Biochemist: The target is a DUF2489 domain-containing protein from Paraburkholderia saeva: MSEEIAVPEGIKNKALWRKHCRKIHARAKDLVEGRLGIIEAARVICLLAIWTRVENEPVFQVFGAIDRETCYLPVGAVRAHWTPEALTREDVVIHASEIRWRNQAIAAAATLVEQYKWAGR

The starting binder is a nanobody, numbered sequentially along its chain: EVQLVESGGGLVQTGDSLRLSCAASGSISEFSLMAWFRQAPGKQRELVARVLLNGSTDYADFAKVRFTISRDTAKQTVYLQMSSLRPEDTAVYYCAVRLEIDPYWGQGTQVTVSS

Folding the sequences together gives this model.
């Protein structure tokens, strides 16, 4: 059973920090269970990692690497503003990136689900 | 809605410097990513530089030595300082920002470098 991690030094709002940890657990679980795409998960988990001061830990660096590679790709709601021709070209890159990162992303997310299980209550 | 206003482009000579500016309508401290991209005629849009919320930066290989991305939270502005400009740097330069997942783009500013 995972234990609550120590609140990082310099965190002023401990309740907000705990909310962000709950979101790490929830978003990691969403990825593992197929409710969230790999690129979208990387974007949100990287932001949460910065807010909770864990962005340099190896499990979070997997999502950092994904985001670095894919940060410009049209995933999510922005797709409605792209032409079908442009989306067809970008979807080749999106699909290739998701295939390349799938195993690492799912493994990292599963680790986060266990590490942050304490926050999921 | 986030609005981005780019400025600082223009016609310059090889070896010149330019500073591009991108002013945002909201607080840039809320953006998880701020970046510059460029698109030359007939080429795909490519990343030039990005800065993350924690201040870390990433550069494309062609930009690592000659270009610097920075931000000024007091002015809600992100900058691209370009030095030693070359004709191959001719492109439309775009500012992009991201809150969580969805990026927002500026309309671009033209940079033309003559020999």
């Amino acid at each position: 059973m995972s234990e609550e991690i120590a609140v990082p030094e310099g965190i002023k709002n401990k309740a907000l920090w705990r909310k962000h940890c709950r979101k790490i657990h929830a978003r990691a679980k969403d990825l593992v269970e197929g409710r969230l795409g790999i690129i979208e998960a990387a974007r949100v988990i990287c932001l949460l990692a910065i807010w909770t001061r864990v962005e340099n830990e190896p499990v979070f660096q997997v999502f950092g690497a994904i985001d670095r590679e894919t940060c410009y790709l049209p995933v999510g709601a922005v797709r409605a503003h792209w032409t079908p021709e442009a989306l067809t070209r970008e979807d080749v890159v999106i699909h290739a990136s998701e295939i390349r990162w799938r195993n690492q992303a799912i493994a990292a997310a599963a680790t986060l689900v266990e590490q942050y299980k304490w926050a999921g209550r | 809605e986030v609005q981005l206003v780019e400025s600082g482009g223009g016609l310059v000579q090889t070896g010149d410097s330019l500073r591009l500016s991108c002013a945002a309508s909201g607080s840039i401290s809320e953006f998880s990513l701020m970046a510059w991209f460029r698109q030359a005629p007939g080429k795909q849009r490519e990343l030039v530089a990005r800065v993350l919320l924690n201040g870390s930066t990433d550069y494309a290989d062609f930009a690592k030595v000659r270009f610097t991305i920075s931000r000024d939270t007091a002015k809600q502005t992100v900058y691209l300082q370009m030095s030693s400009l070359r004709p191959e740097d001719t492109a439309v330069y775009y500012c992009a920002v991201r809150l969580e997942i969805d990026p927002y783009w500026g309309q671009g500013t033209q940079v033309t470098v003559s020999s």

How does it sit?

Structural biologist: Its CDR1 touches the target's Leu47 and Cys71, and CDR2 meets Ile50, Trp51, Glu55 and Arg68. CDR3 spans Glu40, Arg43, Leu47, Asp67, Ala77 and Val78, while framework Phe37 rests on target Tyr72. Every structure and binding outcome here is computed, not measured.

Biochemist: What does P103V, in CDR3, do to binding?

Structural biologist: It improves predicted binding, giving a new incumbent. Proline lay against target Val78, whereas valine meets Tyr72. Binder Asp102 gains a hydrogen bond to Val78's backbone and Tyr104 settles against that residue, though contacts with target Leu47 and Ile50 slip. Removing proline's constraint may let the loop seat better.

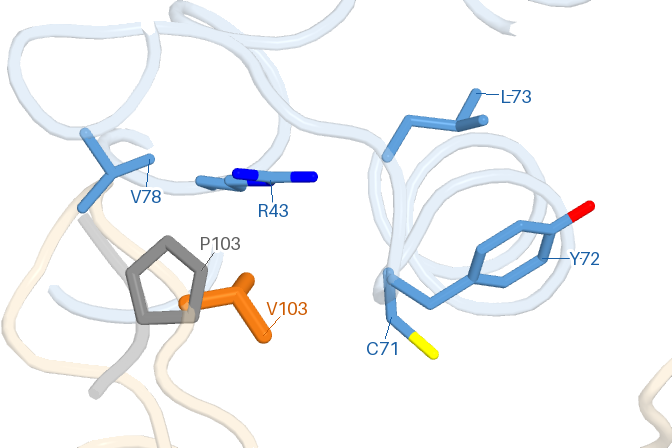
P103V near target Tyr72 and Val78, with the old side chain gray, the new one orange and target residues blue. Dashes in these pictures mark polar contacts in a single prediction; a bond that most other predictions lack is treated as absent in the text.

Biochemist: Should L53I, in CDR2, go into affinity maturation?

Structural biologist: Yes, it is predicted to boost binding, and the incumbent takes it on. Leucine touched target Trp51; isoleucine lies against Leu47 and Ile50. Its shape probably suits that hydrophobic stretch of helix better.

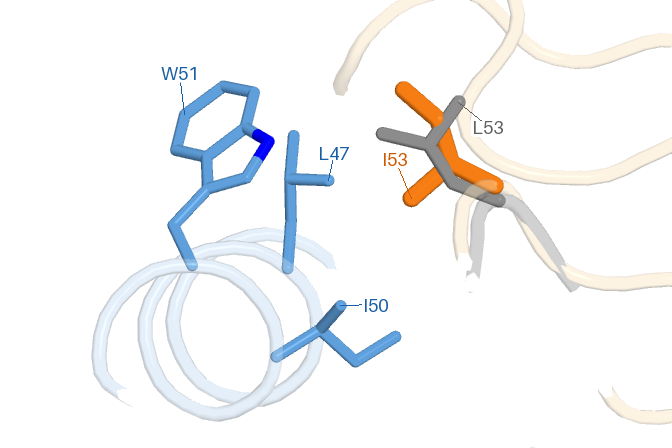
L53I with target Leu47, Ile50 and Trp51.

Biochemist: With N54H next door, does the binder attach better?

Structural biologist: No, less well in the prediction, so Asn54 stays. Both side chains touch target Ile50, and the contacts leave the drop unexplained.

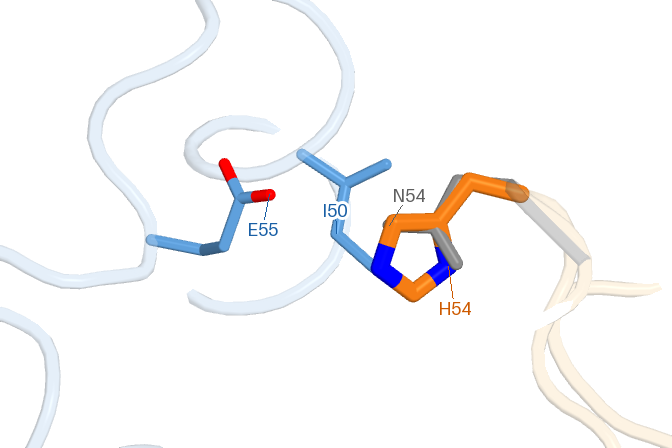
N54H beside target Ile50 and Glu55.

Biochemist: Does L33M, in CDR1, retain, exceed or fall short of the incumbent's binding?

Structural biologist: It is predicted to exceed it, and is carried forward. Leucine only grazed target Asp67 and Cys71, while methionine rests against Cys71. The longer, flexible chain seems to close a gap.

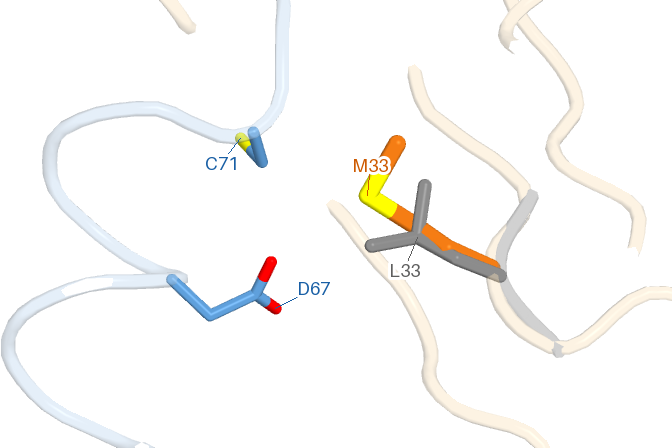
L33M with target Asp67 and Cys71.

Biochemist: How would you characterise R50I, in CDR2?

Structural biologist: Predicted binding is severely impaired, so the edit is dropped. Arginine formed a salt bridge with target Asp67 and lay along Arg68, despite their like charges. Isoleucine merely brushes Cys71, and binder Leu52 leaves target Ile50. Both reach and charge probably matter here.

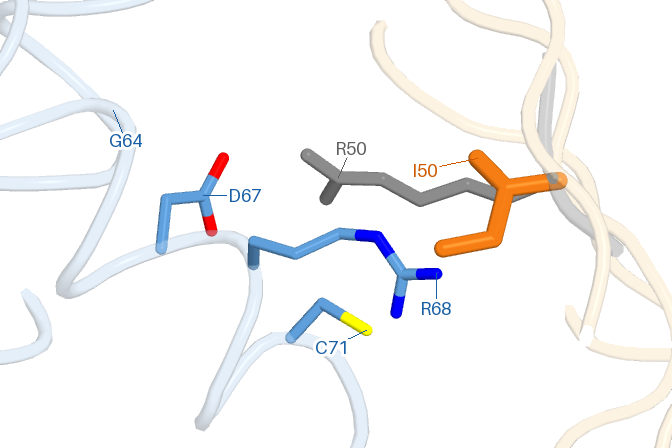
R50I near target Asp67, Arg68 and Cys71.

Biochemist: Is S32M, in CDR1, worth taking forward?

Structural biologist: No, it is expected to undermine binding. Methionine keeps serine's contact with target Leu47 and adds Cys46, but binder Ile53 loses Leu47. The larger side chain may crowd out a useful neighbour.

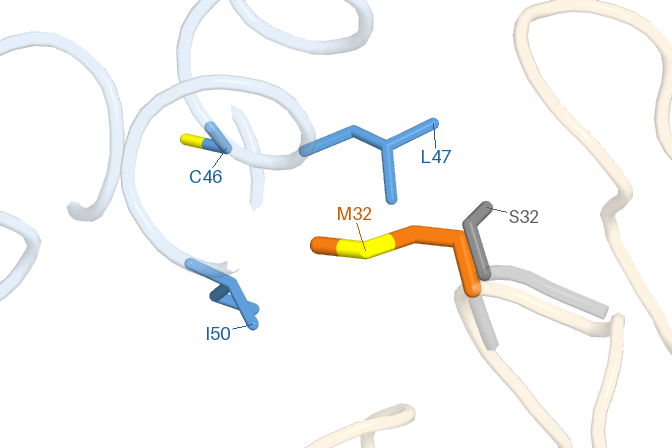
S32M with target Cys46 and Leu47.

Biochemist: Does the design with I101F, in CDR3, hold on better?

Structural biologist: No, it is predicted to hold far less well, so isoleucine remains. Phenylalanine preserves the backbone hydrogen bond to target Arg43 and the contacts with Glu40 and Val44, but loses Val75. I infer that the ring fits this hollow poorly.

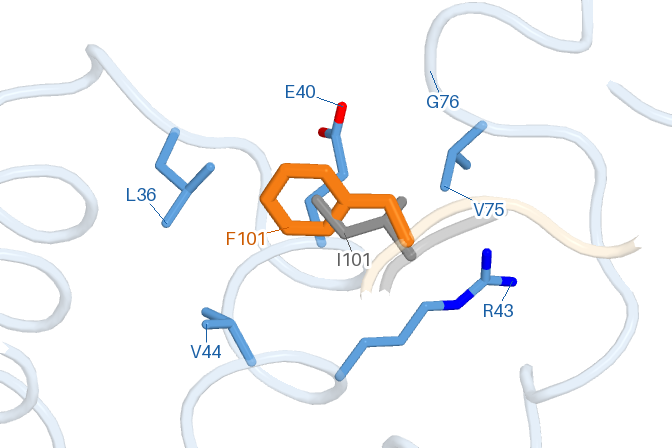
I101F among target Glu40, Arg43, Val44 and Val75.

Biochemist: Where does R98Y, also in CDR3, stand against the incumbent?

Structural biologist: It falls far short in computed binding and is discarded. Arginine lay against target Arg43 and paired with Asp67; tyrosine hardly reaches either. The binder shifts, pulling its Met33, Phe37 and Arg50 off target Cys71, Tyr72 and Arg68, respectively. The salt bridge may help anchor the whole arrangement.

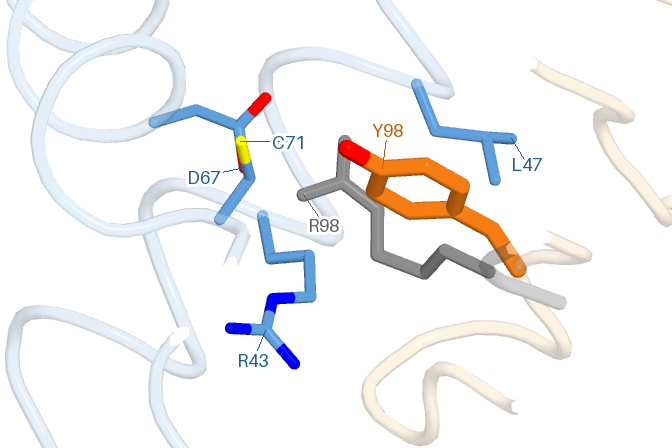
R98Y with target Arg43, Leu47, Asp67 and Cys71.

Biochemist: What is the effect of D58N, in CDR2?

Structural biologist: Predicted binding is essentially unchanged, and the incumbent keeps aspartate. Asparagine still touches target Arg68 but cannot form the salt bridge. Binder Arg50 also no longer has its charge close to Arg68, which might offset the loss.

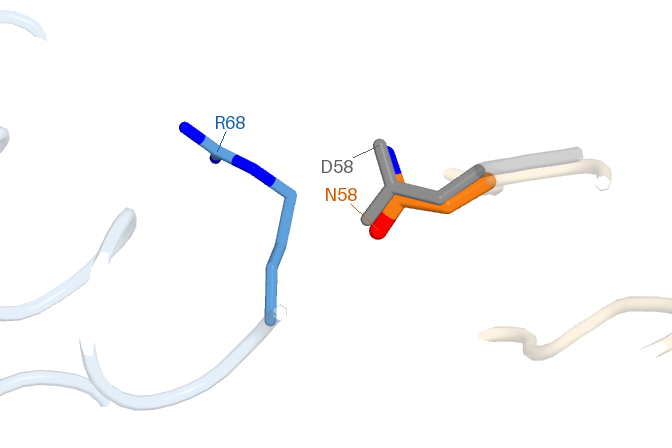
D58N beside target Arg68.

Biochemist: Should I53M go into maturation?

Structural biologist: It is optional, since modelled binding seems unaffected, and Ile53 stays. Methionine holds target Leu47 and trades Ile50 for Trp51, while binder Leu52 also loses Ile50. Isoleucine and methionine both reach Leu47, which the original leucine missed, so that may be the useful contact.

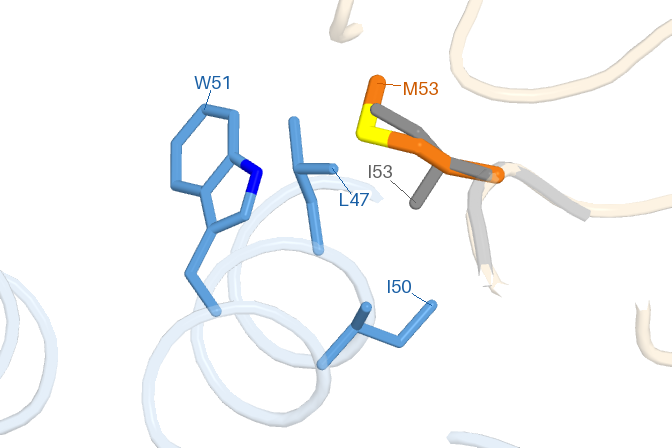
I53M with target Leu47, Ile50 and Trp51.

Biochemist: Does D102R, in CDR3, make the binder attach better?

Structural biologist: No, the predicted attachment is weaker, so it is set aside. Aspartate hydrogen-bonded to the backbone of target Ala77 and Val78. Arginine still touches Val78 but makes neither bond, and neighbouring binder residues lose contacts with target Val44, Val75 and Val78. A carboxylate can accept bonds from backbone amides, which arginine's side chain cannot.

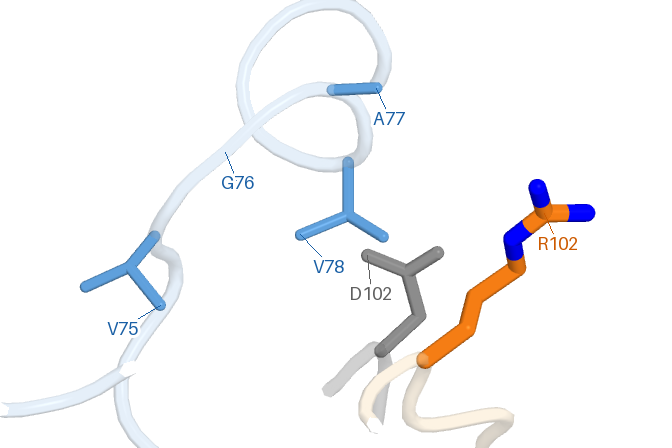
D102R near target Ala77 and Val78.

Biochemist: How does R50N compare with the incumbent?

Structural biologist: It falls short in predicted binding, and arginine stays. Asparagine makes no stable contact, giving up target Asp67 and Arg68, and binder Leu52 again leaves target Ile50. Polarity alone appears not to replace a long, positive side chain.

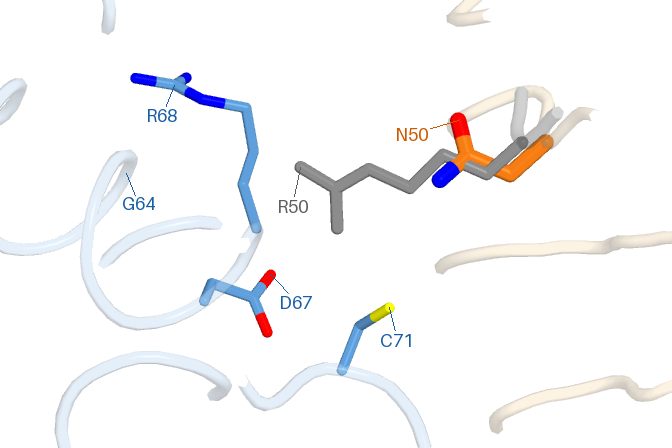
R50N near target Asp67 and Arg68.

Biochemist: What is the outcome of D58Y?

Structural biologist: Predicted binding is impaired, so it is not kept. Tyrosine touches target Arg68 without a salt bridge, as the tolerated asparagine did. This time, though, binder Arg50 loses its bridge to target Asp67 and its packing against Arg68. That suggests the trouble is bulk disturbing Arg50.

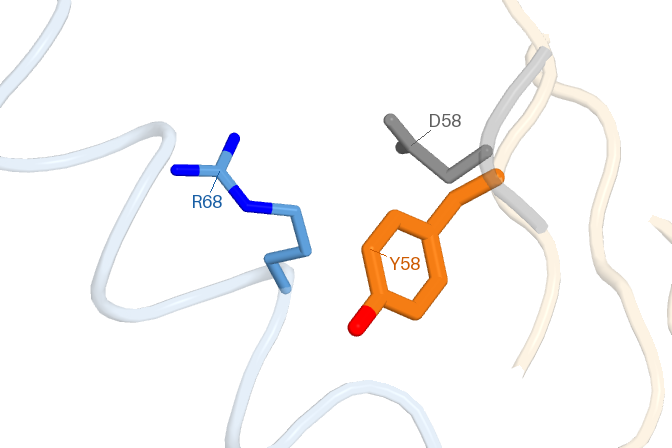
D58Y beside target Arg68.

Biochemist: Does L52F, in CDR2, belong in a maturation round?

Structural biologist: It is optional, with computed binding about level, and the incumbent keeps leucine. Either residue rests on target Ile50, so the ring seems to be accommodated without adding anything.

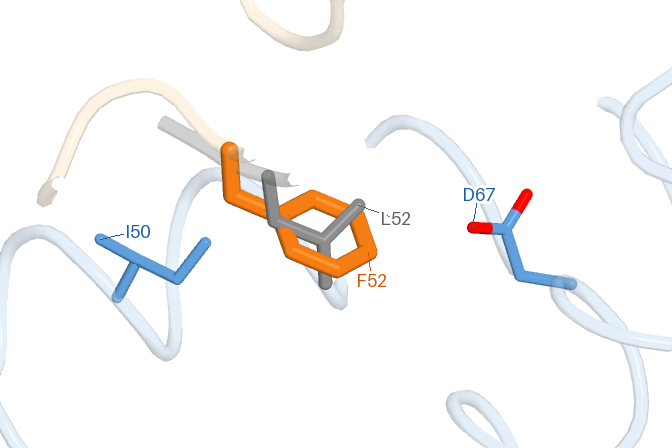
L52F with target Ile50 and Asp67.

Biochemist: Is attachment any better with N54F?

Structural biologist: No, it is predicted to be far worse, and Asn54 stays. Phenylalanine keeps target Ile50 and adds Trp51, but forfeits asparagine's hydrogen bond to Glu55. Since histidine also fared worse, this site seems to prefer a small polar side chain to a ring.

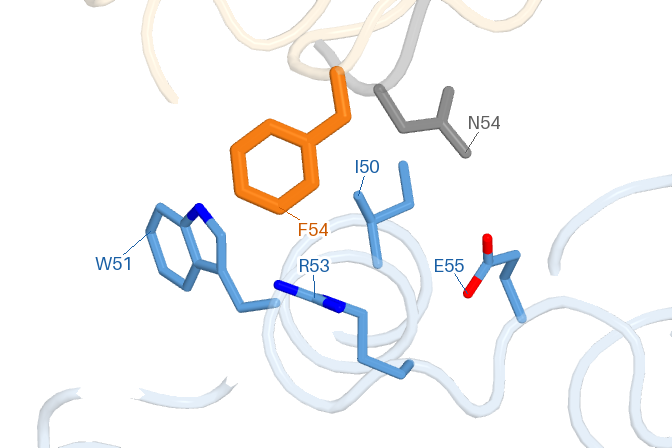
N54F among target Ile50, Trp51 and Glu55.

Biochemist: Does I101V retain, exceed or fall short of the incumbent's binding?

Structural biologist: It is predicted to retain it, so the incumbent stands. Valine keeps target Glu40, Val75 and the backbone bond to Arg43, but loses Val44; binder Asp58 also loses its bridge to target Arg68. Valine shares isoleucine's branching and its contact with Val75, which may be why it is tolerated where phenylalanine was not.

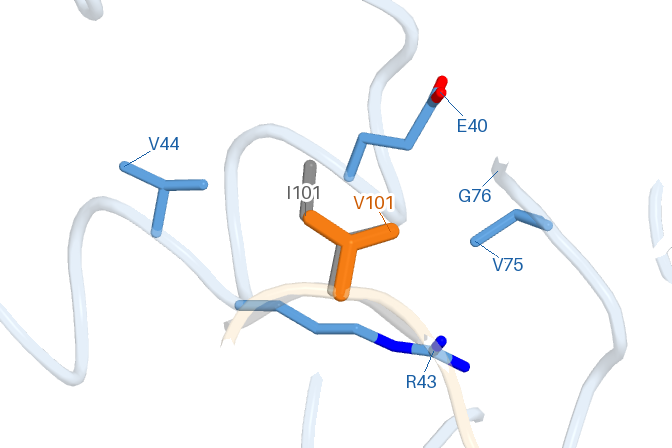
I101V among target Glu40, Arg43, Val44 and Val75.

Biochemist: Which design is best overall?

Structural biologist: The one carrying P103V, L53I and L33M. Its interface is confidently modelled, and its predicted binding is far better than the starting design's: EVQLVESGGGLVQTGDSLRLSCAASGSISEFSMMAWFRQAPGKQRELVARVLINGSTDYADFAKVRFTISRDTAKQTVYLQMSSLRPEDTAVYYCAVRLEIDVYWGQGTQVTVSS

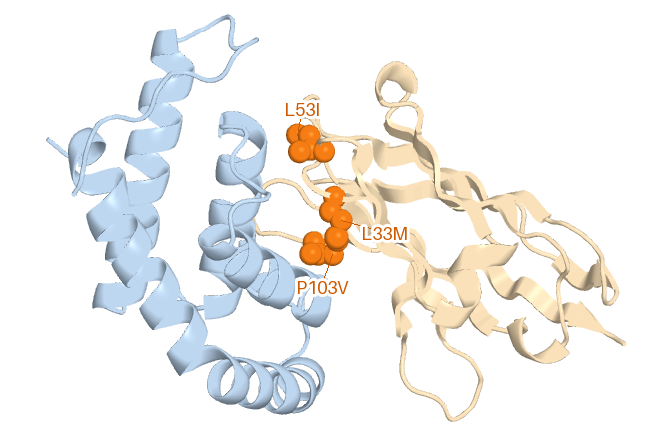
The final complex, with the target pale blue, the binder pale orange and side chains that differ from the start as orange spheres.

Biochemist: So what does this target want from a binder?

Structural biologist: The predictions favor arginines at binder positions 50 and 98, both pairing with target Asp67, and aspartate at 102 to bond with the backbone of target Ala77 and Val78. Around these they favor well-fitted hydrophobic side chains: methionine at 33 on target Cys71, isoleucine or methionine at 53 on Leu47, isoleucine or valine at 101 on Val75, and valine at 103. Binder positions 32, 54 and 58 do best small and polar, though 58 need not be charged, while 52 accepts leucine or phenylalanine. They argue against replacing either arginine, reversing the charge at 102, lengthening 32, or putting rings at 54, 58 or 101.